Q: Which surface of the target, an archaeal PIN domain-containing protein, does this nanobody cover?

Target: MIEFVLDSYAIIEFLKGNKKFEKYFDEGKSVTTKLQMAEVYFNVLRDFGELMAEYDYDSLIGFEHPLSDETIKGAMRKRLELKQKGKDISYADAIGYQLSLDLKAKFITGDNEFRDLENVIFIK

Starting nanobody: EVQLVESGGGLVQPGGSLRLSCAASGRTENIKFMGWYRQAPGKGRELVAGILTSTGYTGYADSVKGRFTISRDNAKNTLYLQMNSLRPEDTAVYYCAFSDGLFLGEASDDNDYWGQGTLVTVSS

Backbone model:
């Protein structure tokens, strides 16, 4: 059963050696989406180069959860709802968060915009 | 479980060529990455070239693209680095490394296997 949805911050901090995130990197329990994978690829490519970005992306394939049209549309409705409440979250975070709600899994994030939302494990 | 022994280093004039070999022994069936790193005196270790075993992707640091070629011989369990058009800045200890870790680099530290290194000196 999927327990966690990882945002890109969690993945990047784990790559940097932050042990607070270590327990969330189990392919049987944790997922992410292509959007988070794209953000991670960009960050690793920028900071460490193409070979490391290719390796790390390849490892993330095992964590990928496919995105349904319903999840994408629900994420955009949630993003609009949160924006109307004064929260400014990215498309990728909205999709990851909505996926966590759809799977009844916790959204692992370091973004303060999510700190007081349901279904979130906030890790700085 | 995996042991790596590098060979082929030496002194060469600028513009010359060397071929490094890395003989692997032990259980290599779970290896996801095979590559060469180098460390110049007083500098940090840098990734030079690598192969992702899952996809066959080969990648090179920008500083060596077009001059170095990584290859492997699965029958001999040996990794090679052909180094052409050598420059003084290529002077370093070259290390062969294999990895079965989730991510490459600092986050995957316990799953890396290293050789002892072979010295390449490019000097007139």
């Amino acid at each position: 059963m999927i327990e966690f949805v990882l945002d890109s911050y969690a993945i990047i901090e784990f790559l940097k050696g932050n042990k607070k995130f270590e327990k969330y990197f189990d392919e049987g329990k944790s997922v992410t989406t292509k959007l988070q994978m794209a953000e991670v690829y960009f960050n690793v490519l920028r900071d460490f180069g193409e070979l490391m970005a290719e390796y790390d992306y390849d490892s993330l394939i095992g964590f990928e959860h496919p995105l349904s049209d319903e999840t994408i549309k629900g994420a955009m409705r949630k993003r609009l709802e949160l924006k109307q409440k004064g929260k400014d979250i990215s498309y990728a975070d909205a999709i990851g968060y909505q996926l966590s709600l759809d799977l009844k899994a916790k959204f692992i994030t370091g973004d303060n915009e999510f700190r007081d939302l349901e279904n979130v494990i906030f890790i700085k | 479980e995996v042991q790596l022994v590098e060979s082929g280093g030496g002194l060469v004039q600028p513009g010359g060529s060397l071929r490094l070999s890395c003989a692997a022994s032990g259980r290599t069936e779970n290896i996801k990455f095979m590559g060469w790193y180098r460390q110049a005196p007083g500098k940090g270790r840098e990734l030079v070239a690598g192969i992702l075993t899952s996809t066959g992707y080969t990648g090179y640091a920008d500083s060596v693209k077009g001059r170095f070629t990584i290859s492997r011989d699965n029958a001999k369990n040996t990794l090679y680095l052909q180094m052409n058009s050598l420059r003084p800045e290529d002077t370093a200890v070259y290390y062969c490394a294999f990895s079965d870790g989730l991510f490459l680099g600092e986050a995957s530290d316990d799953n890396d296997y290293w050789g002892q290194g072979t010295l390449v000196t490019v000097s007139s």

A: Mainly a helical stretch from E50 to F63, mixing acidic and hydrophobic side chains, plus nearby F14, L15 and F25. Numbering is sequential along each chain, without an antibody scheme. All structures and binding effects here are computed and would need checking by experiment.

Q: Binder F103 sits against target F14, L15, F25, D56, S59 and L60. Which way does F103I shift affinity?

A: Downward, by prediction. No reliable pose emerges, but isoleucine may fill this largely hydrophobic patch less well than a flat ring. The starting sequence remains the working design.

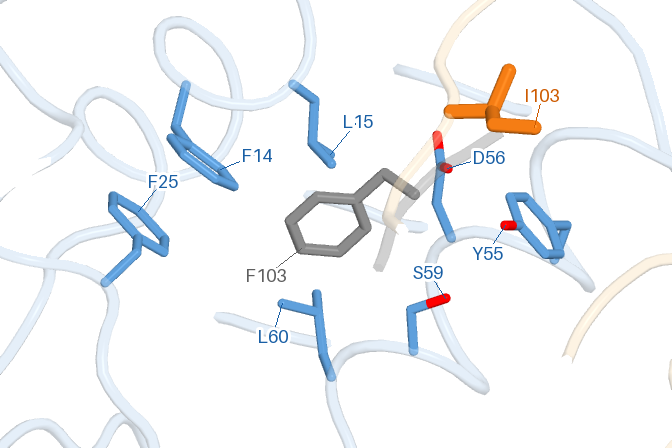
F103I near target F14, L15 and L60, with the old side chain gray, the new one orange and target residues blue. Here and below, any dashes link polar atoms that lie close in one sampled model; a bond that most other predictions lack is treated as absent in the text.

Q: Binder L52 touches target E54 and Y55; binder L102 touches target F25, S59 and F63. Is the L52R, L102G mutant worth making for tighter binding?

A: No, it is predicted to bind worse. Its placement is uncertain, though losing either leucine could cost hydrophobic contact.

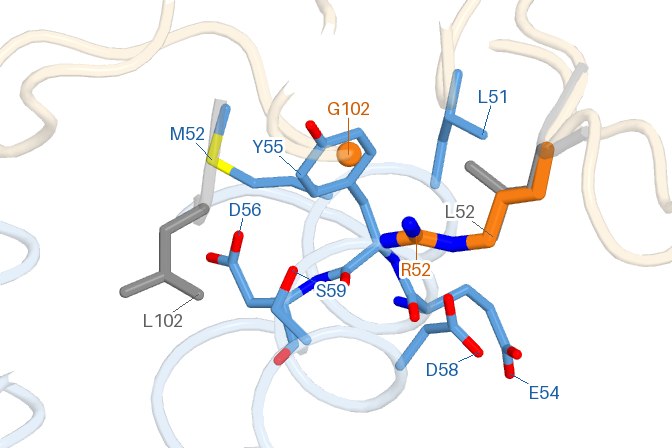
L102G and L52R laid onto the earlier pose, near target E54, Y55 and S59.

Q: Binder G59 and S99 graze target L51 and Y55 respectively, and L102's backbone hydrogen-bonds to target S59. How does G59R, S99I, L102F compare with the working design?

A: Modelled binding is worse, with no dependable geometry. Three larger side chains may crowd the interface, but none can be singled out.

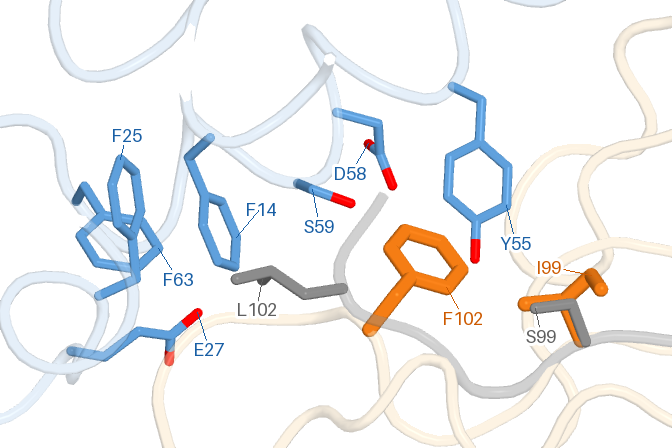
L102F and S99I laid onto the earlier pose, near target Y55, S59 and F63.

Q: Binder S54 hydrogen-bonds to target D58, and F103 occupies the hydrophobic patch. Do S54K and F103L make the nanobody stickier?

A: No, it is expected to be less sticky. The new contacts are unresolved; losing the ring, the hydrogen bond or both could be responsible.

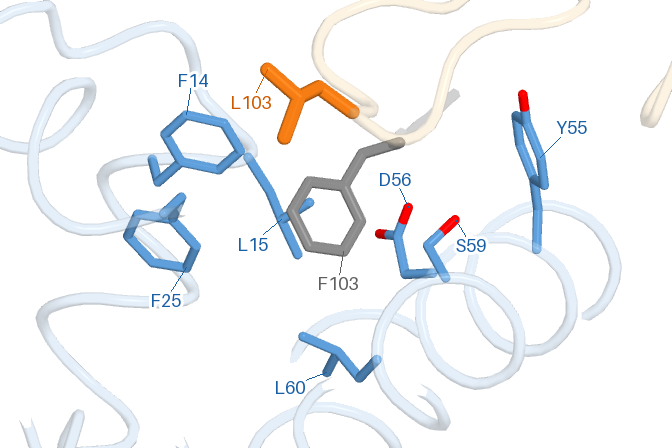
F103L near target F14, L15, F25 and L60.

Q: Binder L104 rests on target Y55, and its backbone hydrogen-bonds to target D56. Would L104F leave binding unaffected?

A: No, predicted binding rises. F104 keeps both contacts and reaches target M52, although binder L102 leaves target F25. The broader ring probably covers more nonpolar surface. L104F joins the working design.

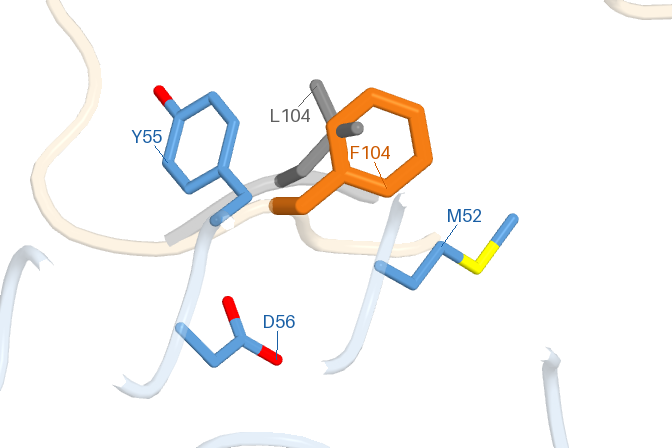
L104F beside target M52, Y55 and D56.

Q: Binder F33 touches target L51 and Y55. Binder Y57 lies along target E50, L51 and E54, hydrogen-bonding to E50, while binder E106 has no steady partner. How would binding shift with F33L, Y57F and E106R?

A: It is predicted to weaken. R106 forms a salt bridge with target D56, but L33 loses target L51 and F57 lacks the hydrogen bond. Binder K32, L52 and F103 also lose contacts with target S59, L51 and F25 respectively. These scattered losses may outweigh the new charge pair.

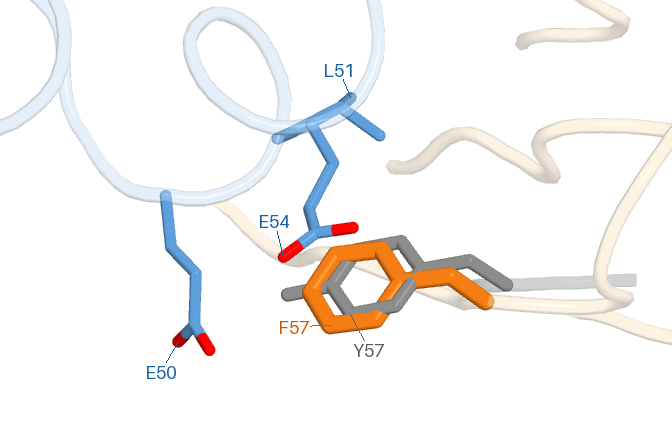
Y57F beside target E50, L51 and E54.

Q: Y57Q and F103W replace the binder's rings beside target E50 and F14 respectively. Which way does affinity move?

A: Sharply downward in the predictions, with no trustworthy pose. Tryptophan may be too bulky for the patch, and glutamine may miss tyrosine's broad contact.

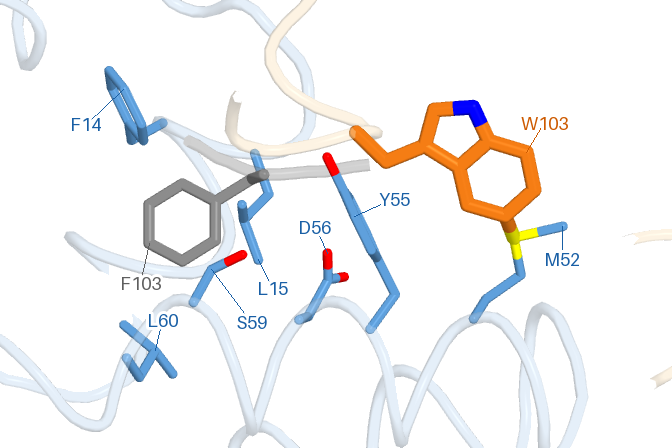
F103W near target F14, L15 and L60.

Q: Binder G101 hydrogen-bonds through its backbone to target Y55, and E106 still lacks a partner. Is G101R with E106Q worth synthesizing?

A: Yes, computed binding improves, and both are carried forward. R101 keeps the backbone bond and Q106 brushes target F14. Binder K32 gains a salt bridge to target D58, and L102 settles against target S59. Both substitutions make the binder more positive, which plausibly suits this acidic surface.

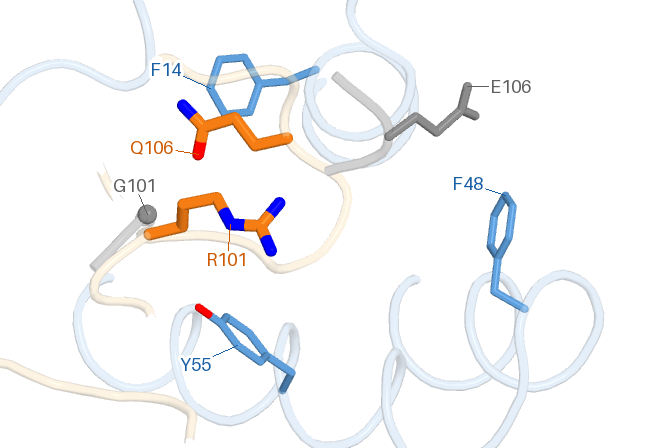
G101R and E106Q with target F14, F48 and Y55.

Q: Binder L52 now contacts target L51, E54 and Y55, and binder F104 contacts target M52, Y55 and D56. After L52I and F104Y, how does the mutant compare?

A: It is predicted to bind better and becomes the working design. Both positions keep their partners, while binder F103 regains target F25 and K32 loses its salt bridge. These contacts don't clearly explain the gain.

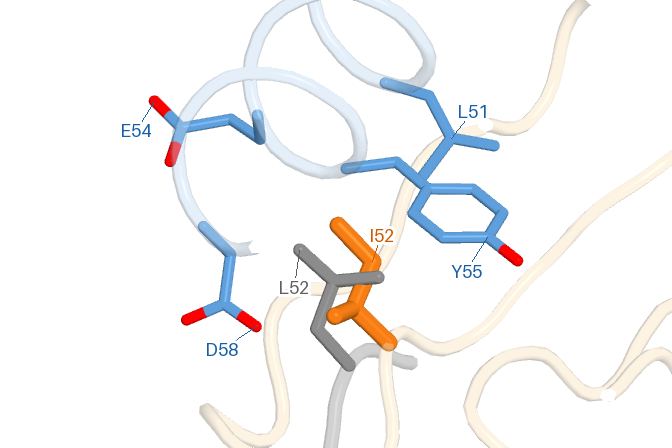
L52I beside target L51, E54 and Y55.

Q: Binder L102 leans on target S59 and F63; binder A107 makes no lasting contact. Do L102K and A107D make it stickier?

A: No, less sticky, as modelled. K102 keeps the backbone bond and forms a salt bridge with target E27, but loses leucine's packing. D107 finds no partner. Binder K32 regains its bridge, while F103 leaves target F25. Added charge pairs seem a poor trade for nonpolar contact here, though D107's negative charge could also hurt.

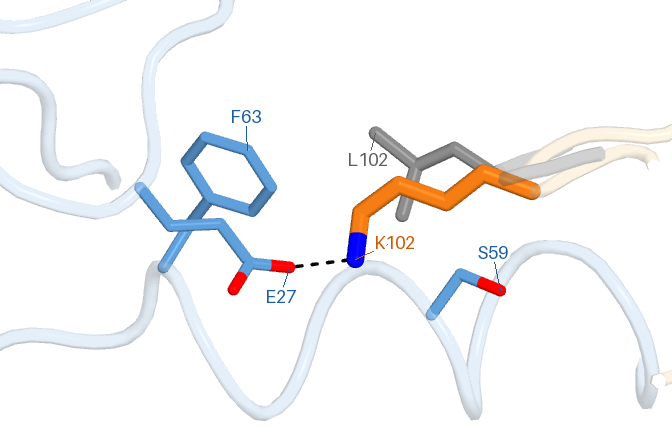
L102K with target E27, S59 and F63.

Q: Binder F33 touches target L51 and Y55, and Y57 hydrogen-bonds to target E50. Would F33L and Y57F alone leave binding unaffected?

A: Yes, predicted binding is essentially unchanged, so neither is kept. Both retain their packing partners. The bond to target E50 and L102's packing against target S59 disappear, while binder K32 bridges to target D58. The tyrosine hydroxyl therefore looks dispensable.

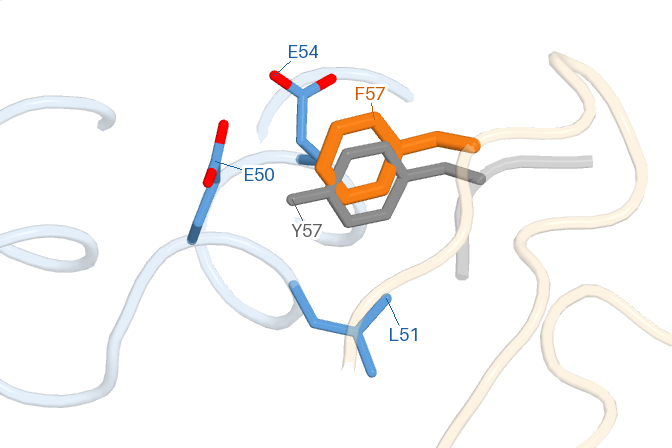
Y57F near target E50, L51 and E54.

Q: Binder S99 skims target Y55, L102 meets target S59 and F63, and Q106 now rests on target F14. How would S99L, L102H and Q106N shift binding?

A: It is expected to weaken greatly. The mutant cannot be placed reliably. Polar histidine may suit target F63 poorly, or leucine may crowd binder position 99.

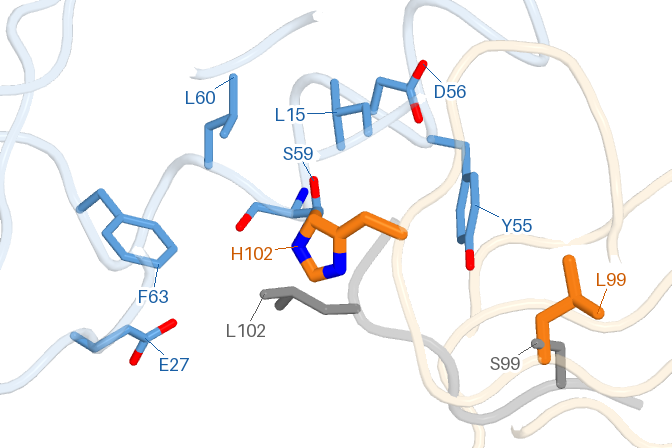
L102H and S99L near target Y55, S59 and F63.

Q: Binder S54 bonds to target D58, F103 fills the hydrophobic patch, and Y104 covers target M52 and Y55. Which way do S54K, F103Q and Y104R move affinity?

A: Far downward, by prediction. K54 touches target D58 without hydrogen-bonding, Q103 only grazes target L15 and Y55, and R104 forms a salt bridge with target D56 but loses the backbone bond. Removing two adjacent rings probably strips away much of the hydrophobic interface.

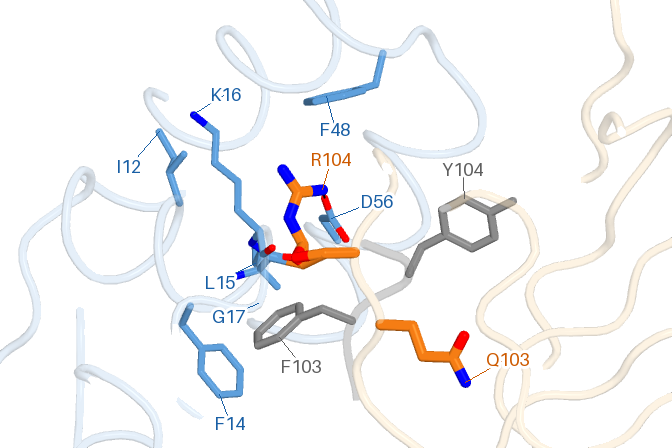
F103Q and Y104R near target F14, L15 and D56.

Q: Binder S54 and Y57 hydrogen-bond to target D58 and E50 respectively, and G59 scarcely reaches target L51. Is S54N, Y57F, G59Y worth making?

A: Yes, tighter binding is predicted, and all three are kept. N54 both bonds to and packs against target D58, F57 keeps its packing without the hydrogen bond, and Y59 covers target L51. Binder K32 and T55 also engage target D58, F103 trades target F25 for F63, and Q106 leaves target F14. Fuller coverage of the helix may explain the gain.

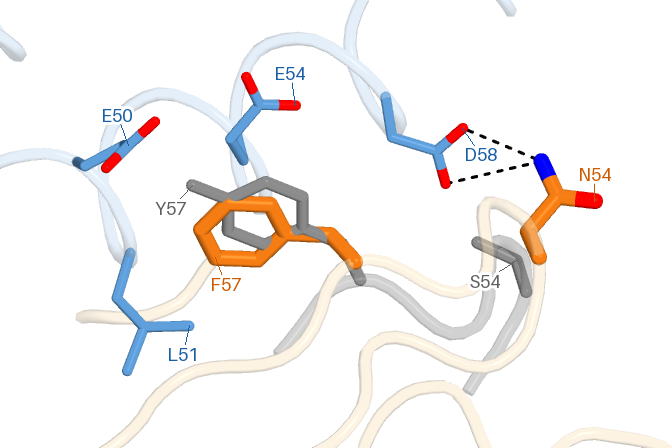
Y57F and S54N with target E50, L51, E54 and D58.

Q: Binder T55 now sits against target D58. How does T55K compare with the working design?

A: Its computed binding is worse, so threonine stays. K55 only skims target D58 and I61. A long, flexible lysine apparently fits less snugly, despite its complementary charge.

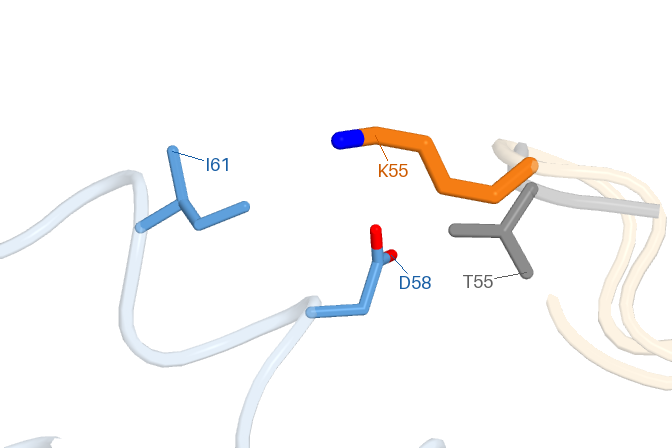
T55K beside target D58 and I61.

Q: Which design comes out best overall?

A: The one carrying L52I, S54N, Y57F, G59Y, G101R, L104Y and E106Q. It is predicted to bind far better than the start, with a confidently modelled interface.

Final nanobody: EVQLVESGGGLVQPGGSLRLSCAASGRTENIKFMGWYRQAPGKGRELVAGIITNTGFTYYADSVKGRFTISRDNAKNTLYLQMNSLRPEDTAVYYCAFSDRLFYGQASDDNDYWGQGTLVTVSS

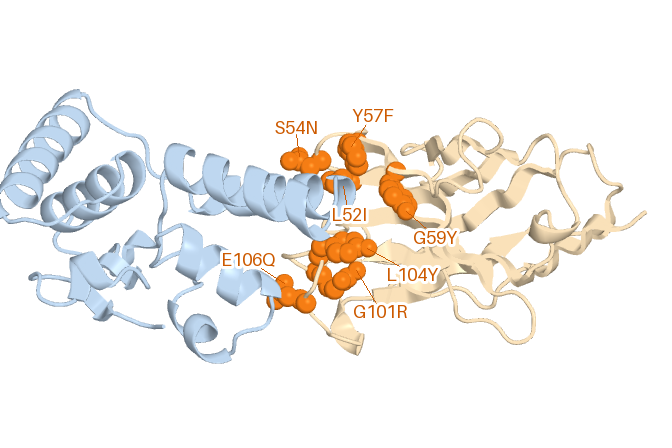
The final complex, with the target pale blue, the binder pale orange and side chains that differ from the start as orange spheres.

Q: What does this target want from a binder?

A: The predictions favor a hydrophobic CDR3 core: leucine at 102 against target F63, phenylalanine at 103 against target F14, L15 and L60, and an aromatic ring at 104 over target M52 and Y55. Backbone hydrogen bonds to target Y55, D56 and S59 hold this loop in place. Single substitutions support the choices at 103 and 104; L102 is only ever replaced alongside other residues.

Around target L51, they favor nonpolar or aromatic side chains at binder 33, 52, 57 and 59. Target D58 suits compact polar residues at binder 54 and 55, with K32 supplying a salt bridge. Extra positive charge may help, as with G101R and E106Q together. They argue against resizing F103, putting lysine at binder 55, or giving up core packing for salt bridges.